# Fitting a nanobody to a MoaF-like domain, one edit at a time

The site on this target is mixed. Strands present a greasy, partly aromatic surface, while nearby loops bring glycines, exposed backbone and acidic side chains. A binder has to cover the first without burying charge badly, and meet the second with polar groups that fit.

The target is a MoaF-like domain-containing protein from Bacteroidota, and the sequence shown may be only one domain of it. The binder is a nanobody, a single antibody domain that makes contact mainly through three loops, CDR1 to CDR3. Both chains are numbered sequentially, not by an antibody scheme.

Target: MKNSLTGKTFLADLGAFKSELFFESENSLVFKIVDGGGPGEQGHTEKVQITISQVRPQVYMVAWKEATGATVTHIEDHENGILYSNATLPDGSFYPMKGTIRIL

Starting binder: QVQLVESGGGLVQAGGSLRLSCGASGTTSGILKMGWYRQASGKQRELVASILFYGYTKYADSVKGRFTISRDNAKNTVYLQMNSLKPEDTAVYYCKATALQGDEFVDYWGQGTQVTVSS

Every structure and ranking here was computed; nothing was measured in the lab.

In the starting model, the binder's F53 in CDR2 lay across the target's F17, A87, L89, Y95 and M97. Beside it, Y54 met F17 and L89, Y56 met I33 and H44, L52 met F17, and K58 lay against D35. In CDR1, L32 covered A16, Y95 and M97, while K33 reached A16 and D35. In CDR3, F105 rested on L14 and G15. Each mutant below was built from the best design so far and replaced it only if it ranked higher.

## 1. F53L/Y56S

This mutant ranked far lower than the starting design, which stayed the best. F53 had covered F17, A87, L89, Y95 and M97 on the target, and Y56 had covered I33 and H44. With leucine and serine there, the model found no placement it could trust, so the new contacts are unknown. Both edits removed an aromatic ring from a largely nonpolar surface, which probably hurt, though the pair can't be separated.

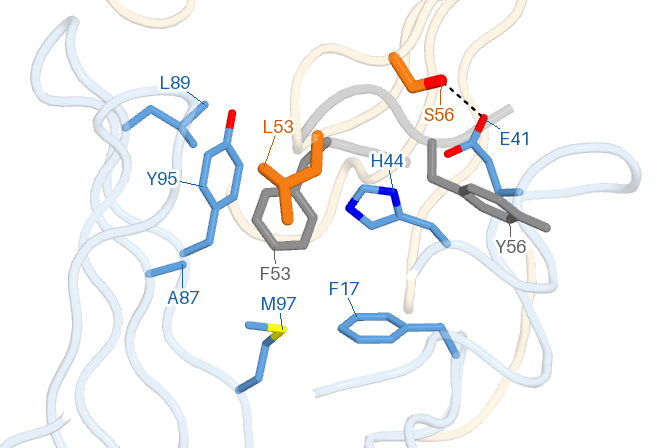
F53L and Y56S, with the old side chains in gray, the new ones in orange and target residues including F17, H44, L89 and Y95 in blue. Throughout, dashed lines are the polar contacts of just the one model drawn; the text counts only contacts that most of the models share.

## 2. K33Y/L52E

The double edit came out behind in the prediction, and the starting design was kept. K33 in CDR1 had hydrogen-bonded to the backbone of the target's A16 and formed a salt bridge with D35; L52 in CDR2 had packed against F17. The mutant's placement was too uncertain to show what replaced those contacts. Glutamate puts a negative charge where a nonpolar side chain had met an aromatic one, a plausible cost, but K33Y may have contributed as well.

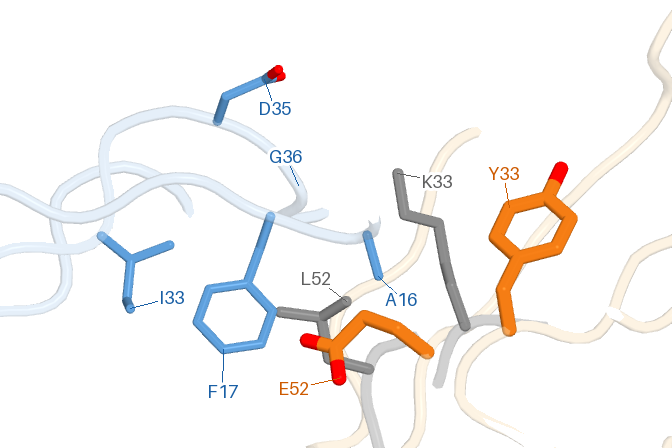
K33Y and L52E near the target's A16, F17, I33, D35 and G36.

## 3. Y56F/K58G

Ranked against the starting design, this mutant was lower, so nothing was carried forward. Y56F was the gentle half: it removed a hydroxyl and kept the ring that faced I33 and H44. K58G was more drastic, deleting a positively charged side chain that had lain against the target's acidic D35. That lost charge is the likelier problem, but this is an inference, since the edits came together and the new pose was unreliable.

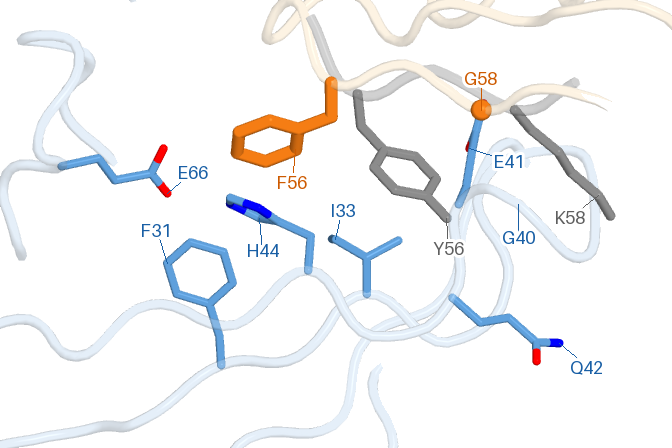
Y56F and K58G, drawn with target residues including I33, E41, Q42, H44 and E66.

## 4. F53Q/Y56K

Here the prediction put the mutant far behind, and the starting design remained the best. Both CDR2 aromatics were replaced by polar side chains: glutamine where F53 had met F17, A87, L89, Y95 and M97, and lysine where Y56 had met I33 and H44. No dependable pose emerged. The likely reason is polarity, as neither newcomer offers much to a nonpolar surface, but the result doesn't say which edit cost more.

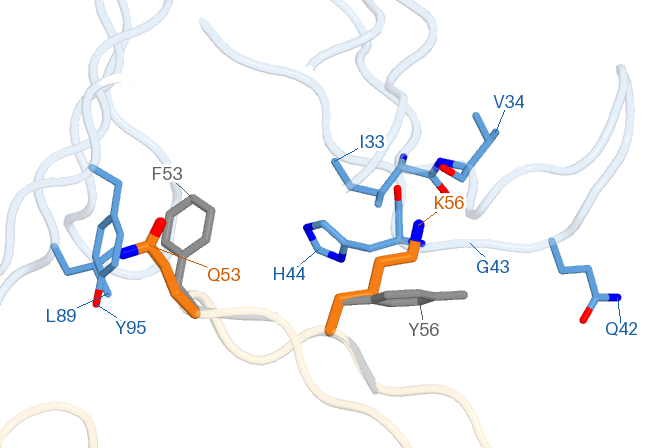
F53Q and Y56K, laid onto the earlier design's pose, near the target's I33, H44, L89 and Y95.

## 5. Y56W/F105N

This mutant ranked far higher than the starting design and became the best design so far. Locally, contact thinned: W56 kept I33 but lost H44, and N105 in CDR3 only grazed L14, G15 and K98, where F105 had packed against L14 and G15. The gains were in CDR1, where S29 now met P96 and the backbone of G30 hydrogen-bonded with that of F94. Those may account for the rise, but the contacts don't show which edit brought them.

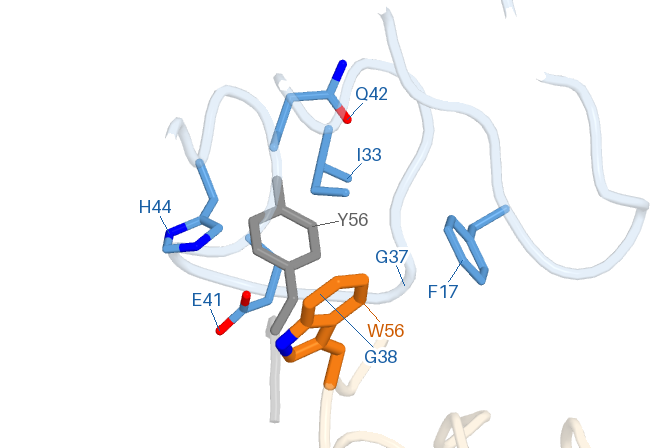
Y56W near target residues including F17, I33, E41, Q42 and H44.

## 6. I31L/E104D

The prediction called this one level with the best design so far, which was kept. I31 in CDR1 had only a light touch on the target's Y95, and L31 had the same. In CDR3, neither E104 nor D104 held a steady contact. Both edits were conservative, one swapping similar nonpolar side chains and the other keeping the negative charge, so a flat result is unsurprising.

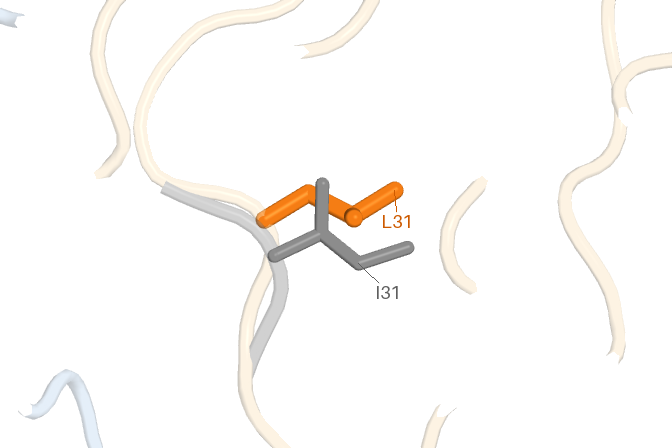
I31L, with no target residue close enough to be drawn.

## 7. K33V/F53V

Another double edit, and it fell far behind; the best design so far was unchanged. K33 had been lying against A16, and F53 still covered F17, A87, L89, Y95 and M97. Valine at both positions left the model without a convincing pose. At 53 it is much smaller than phenylalanine and has no ring, which probably left that broad patch poorly covered. The loss of lysine could also have mattered.

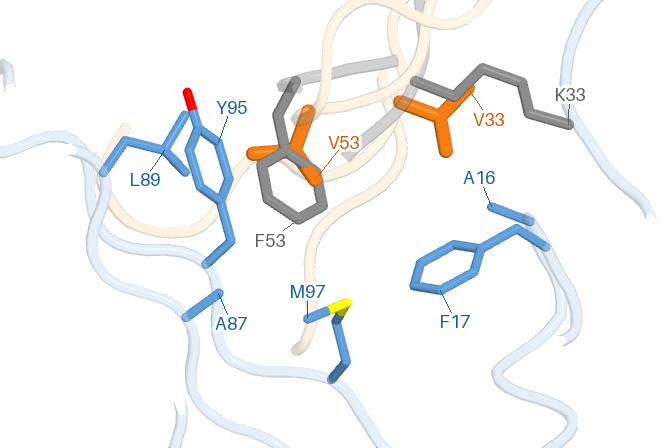
K33V and F53V near the target's A16, F17, A87, L89, Y95 and M97.

## 8. F53I/L100V

The mutant ranked far lower, and the best design so far stood. Both edits kept a nonpolar side chain but made it smaller: isoleucine for F53 on its five-residue patch, and valine for L100, the CDR3 residue packed on P96 and M97. Again the binding pose could not be trusted. Being nonpolar was evidently not enough for the pair; lost size, and at 53 the lost ring, offer a reasonable explanation.

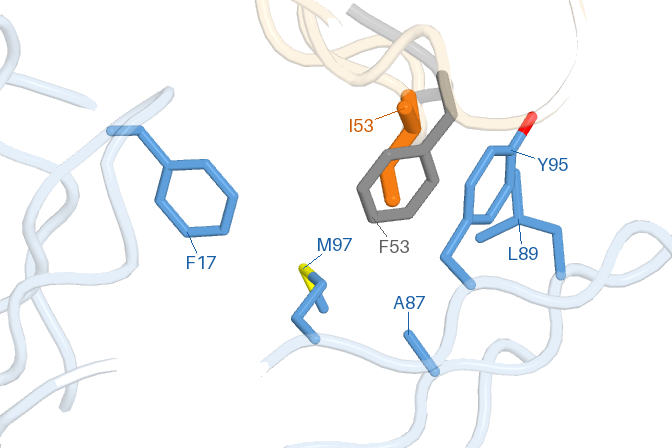
F53I near the target's F17, A87, L89, Y95 and M97.

## 9. T57Q/D103W

Neither ahead nor behind: this mutant matched the best design so far and was not carried forward. Position 57 in CDR2 had no steady contact before or after. In CDR3, D103 had formed a salt bridge with the target's K98, while W103 spread over Y84, P96, M97 and K98. L100 also gained Y95, but S29 left P96, G30 lost its backbone bond with F94, and N73 lost its hydrogen bond to Y95. The gains and losses seem to have roughly cancelled.

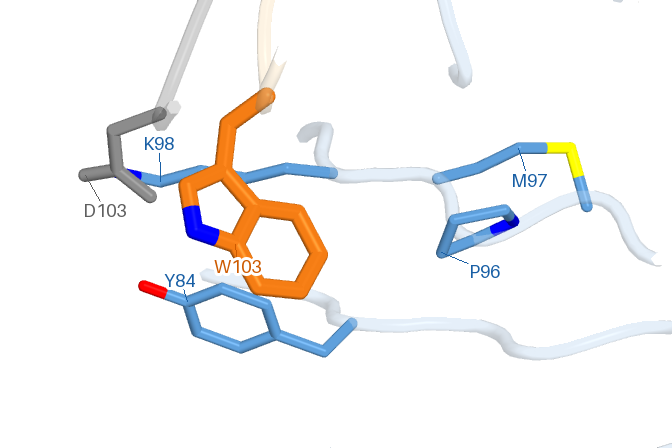
D103W near the target's Y84, P96, M97 and K98.

## 10. L32I/W56F

This pair also ranked about even, so the best design so far stayed in place. In CDR1, L32 had packed on A16, Y95 and M97; I32 kept A16 and M97 and exchanged Y95 for F17. In CDR2, W56 had met I33, and F56 met both I33 and H44. Each edit replaced one nonpolar side chain with another of related size, which probably explains why so little changed.

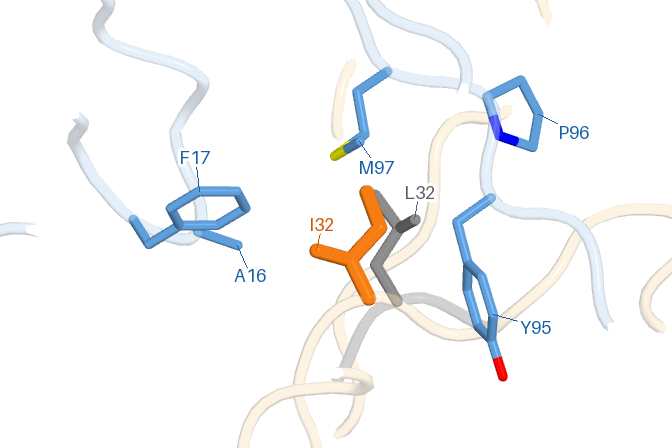
L32I near the target's A16, F17, Y95, P96 and M97.

## 11. S29V/W56V

The mutant came out ahead and became the best design so far. V29 in CDR1 kept the contact with P96 that S29 had made. In CDR2, W56 had packed on I33, whereas V56 sat against G43 and H44. Nearby, Y54 gained I33, L52 gained D35, and S50 gained a hydrogen bond to D35; F53 lost A87, and N73 lost its bond to Y95. A compact nonpolar side chain seems to suit position 56, though S29V was not tested apart.

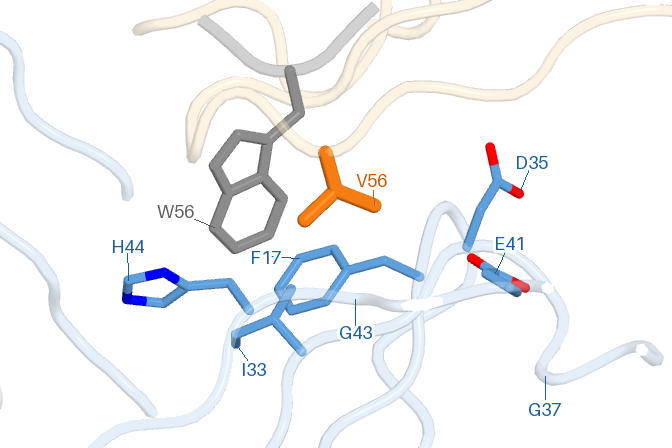
W56V near target residues including F17, I33, D35, G43 and H44.

## 12. G30L/T98M

This edit pair ranked far lower, leaving the best design so far untouched. G30 had paired backbone to backbone with the target's F94; L30 lost that and packed on Y95 instead. In CDR3, M98 kept T98's contact with A16 and added G15. Elsewhere V29 lost P96, L52 lost D35 and Y54 lost H44. Leucine's bulk may not fit where glycine let the backbones meet, and the added nonpolar contacts did not make up for the losses.

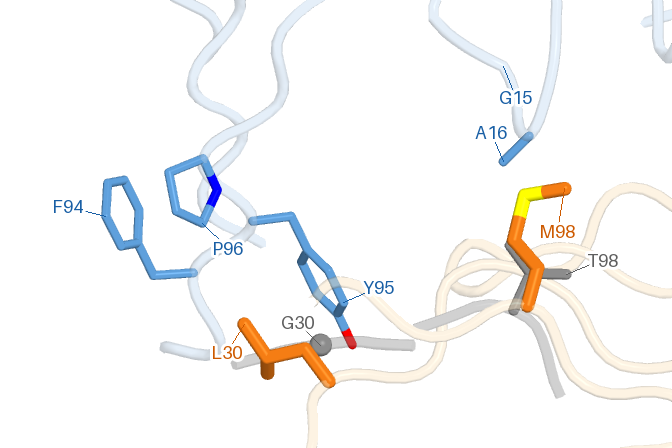
G30L and T98M near the target's G15, A16, F94, Y95 and P96.

## 13. L32V/L100F

In the prediction this mutant finished far behind, and the best design so far was retained. L32 had covered A16, Y95 and M97, while L100 had covered Y95, P96 and M97, so the two leucines shared part of the target's surface. One edit shrank its side chain and the other enlarged it. No credible pose resulted. A disturbed fit between neighbors is a fair guess, but the contacts cannot confirm it.

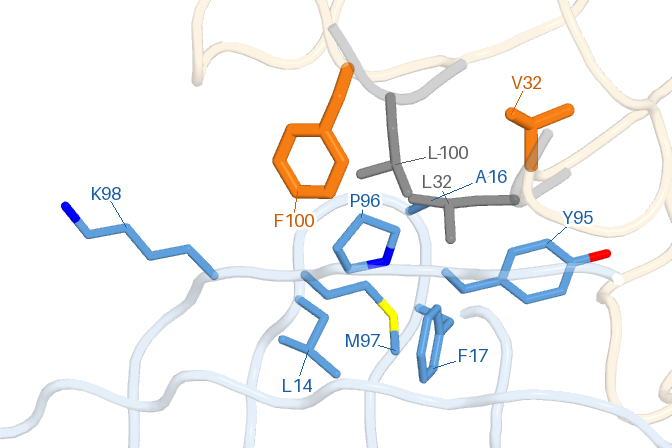
L32V and L100F, laid onto the earlier design's pose, near target residues including A16, Y95, P96 and M97.

## 14. K33A/Y54H

The mutant dropped far below the best design so far, which was kept. K33 had bonded to the backbone of A16 and formed a salt bridge with D35; A33 merely brushed A16. Y54 had packed on I33, H44 and E66 and hydrogen-bonded to E66; H54 only skimmed F17 and I33. The whole pose shifted, and new contacts from L52, F53 and V56 did not compensate. Alanine has neither lysine's charge nor its length, a likely part of the loss.

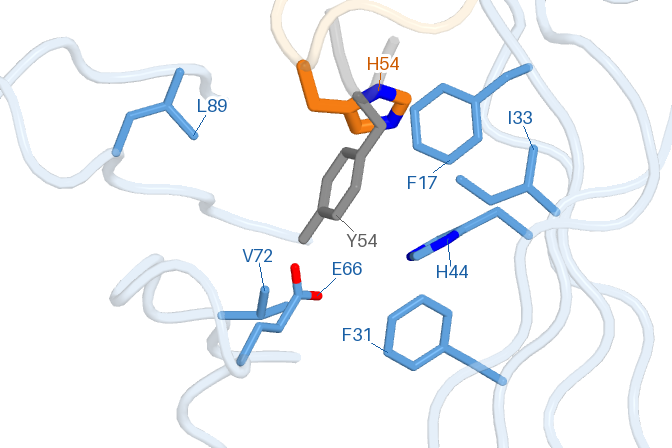
Y54H near target residues including F17, I33, H44, E66 and L89.

## 15. V29S/I31L

This mutant ranked higher and became the best design so far. The edited residues themselves changed little: S29 still met P96, as V29 had, and L31 touched Y95 as lightly as I31. Around them, F53 regained A87, Y54 gained F31 and V56 gained G36, while K33, S50 and L52 all lost their contacts with D35. Broader nonpolar contact in CDR2 may have helped, but the edits' own contacts don't explain the gain.

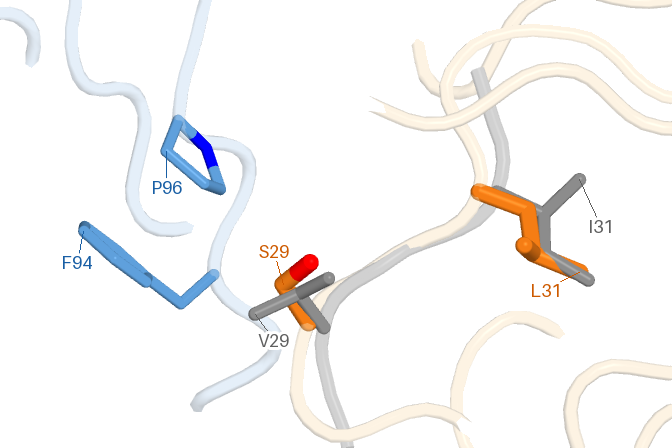
V29S and I31L near the target's F94 and P96.

## 16. S29Y/V56S

The result was a mutant ranked far lower, and the best design so far held. Y29 kept P96 and added F94, so CDR1 gained contact. In CDR2, V56 had packed on I33, G36, G43 and H44, and S56 held none of them steadily. Its neighbor Y54 also lost F31, I33 and H44. Serine is polar and gives little nonpolar cover, the probable weakness here, though S29Y can't be cleared.

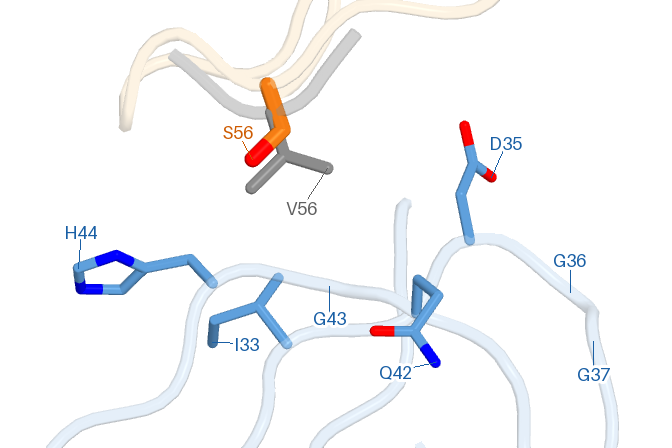
V56S near target residues including I33, G36, G43 and H44.

## 17. Y54G/G55K

Once more the mutant ranked far behind, and nothing was carried forward. Y54 had packed on F31, I33, H44 and E66 and hydrogen-bonded to E66; G54 made no steady contact. G55 had lightly touched Q42, and K55 found no stable partner. The pose moved: N73 bonded to D91 and D103 to Y84, but S29 lost P96, F53 lost A87 and V56 lost I33. Removing tyrosine's whole side chain is the likeliest cause.

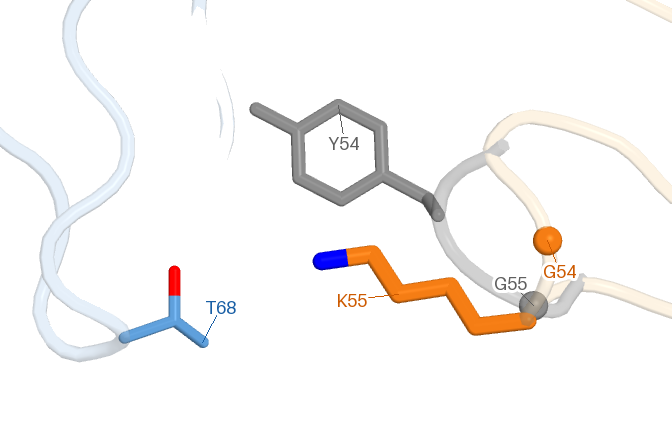
Y54G and G55K, with the old binder laid onto the new pose, near the target's T68.

## 18. G55Y/T57R

This last mutant ranked far lower than the best design so far, which therefore stood. G55 had touched Q42 lightly. T57 had been busier: its backbone bonded with those of G37 and Q42, and its side chain bonded to Q42's backbone and packed on Q42. With tyrosine and arginine in their place, the model gave no reliable pose. Two much larger side chains may simply have been too bulky for this close stretch.

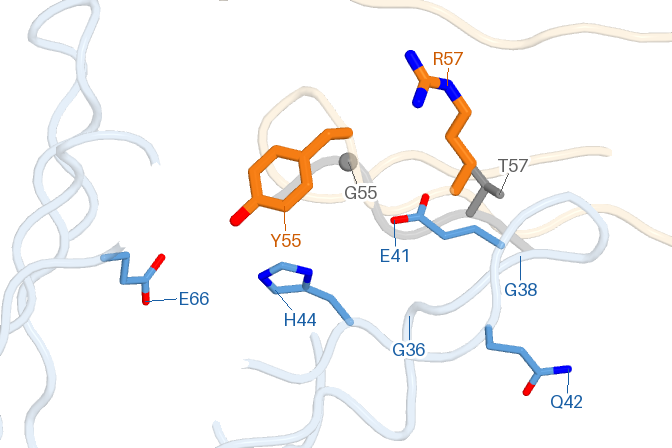
G55Y and T57R near target residues including G36, E41, Q42, H44 and E66.

## The final design

The best design overall was the mutant from trial 15. It differs from the start by I31L, Y56V and F105N, and ranked far higher in the prediction.

Final binder: QVQLVESGGGLVQAGGSLRLSCGASGTTSGLLKMGWYRQASGKQRELVASILFYGVTKYADSVKGRFTISRDNAKNTVYLQMNSLKPEDTAVYYCKATALQGDENVDYWGQGTQVTVSS

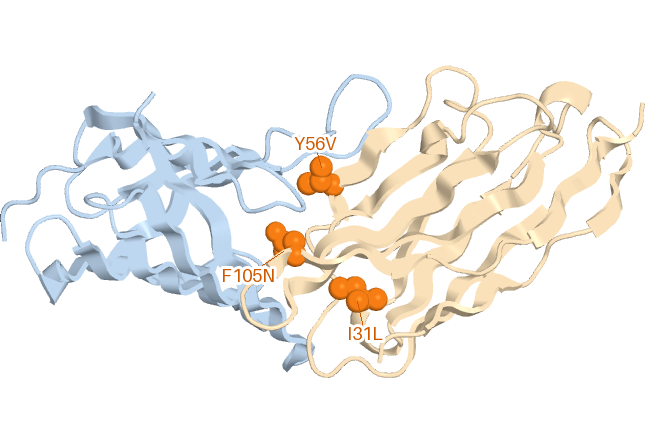
The whole final complex, with the target in pale blue, the binder in pale orange and the side chains that differ from the start as orange spheres.

## What this target wants from a binder

The predictions favor a large aromatic at 53, over the target's F17, A87, L89, Y95 and M97. Leucine, glutamine, valine and isoleucine all lost there, though always alongside a second edit. Tyrosine suits 54, where it packs on F31, I33 and H44 and bonds to E66; histidine and glycine both fell far behind.

Position 56 favors a nonpolar side chain near I33 and H44. Valine did best, phenylalanine held level with tryptophan, and the mutants with serine or lysine lost. Leucine looks right at 32 and 100, against Y95, P96 and M97. Isoleucine was tolerated at 32, while valine at either position, or phenylalanine at 100, came with a large loss.

Polar groups serve the edges. Lysine is favored at 33, where its bond to A16's backbone outlasted the salt bridge with D35. K58 and K64 lie near the acidic E41, and D103 pairs with K98, though tryptophan did equally well there. N105 bonds to L14's backbone. Glycine at 30 and 55 and threonine at 57 appear to suit close approaches to the target's backbone and Q42.

What to avoid, then, is polar or undersized replacements at 53, polar ones at 56, a negative charge at 52, and bulk at 30, 55 or 57. Because edits were made in pairs, these remain predicted preferences, best tested one at a time.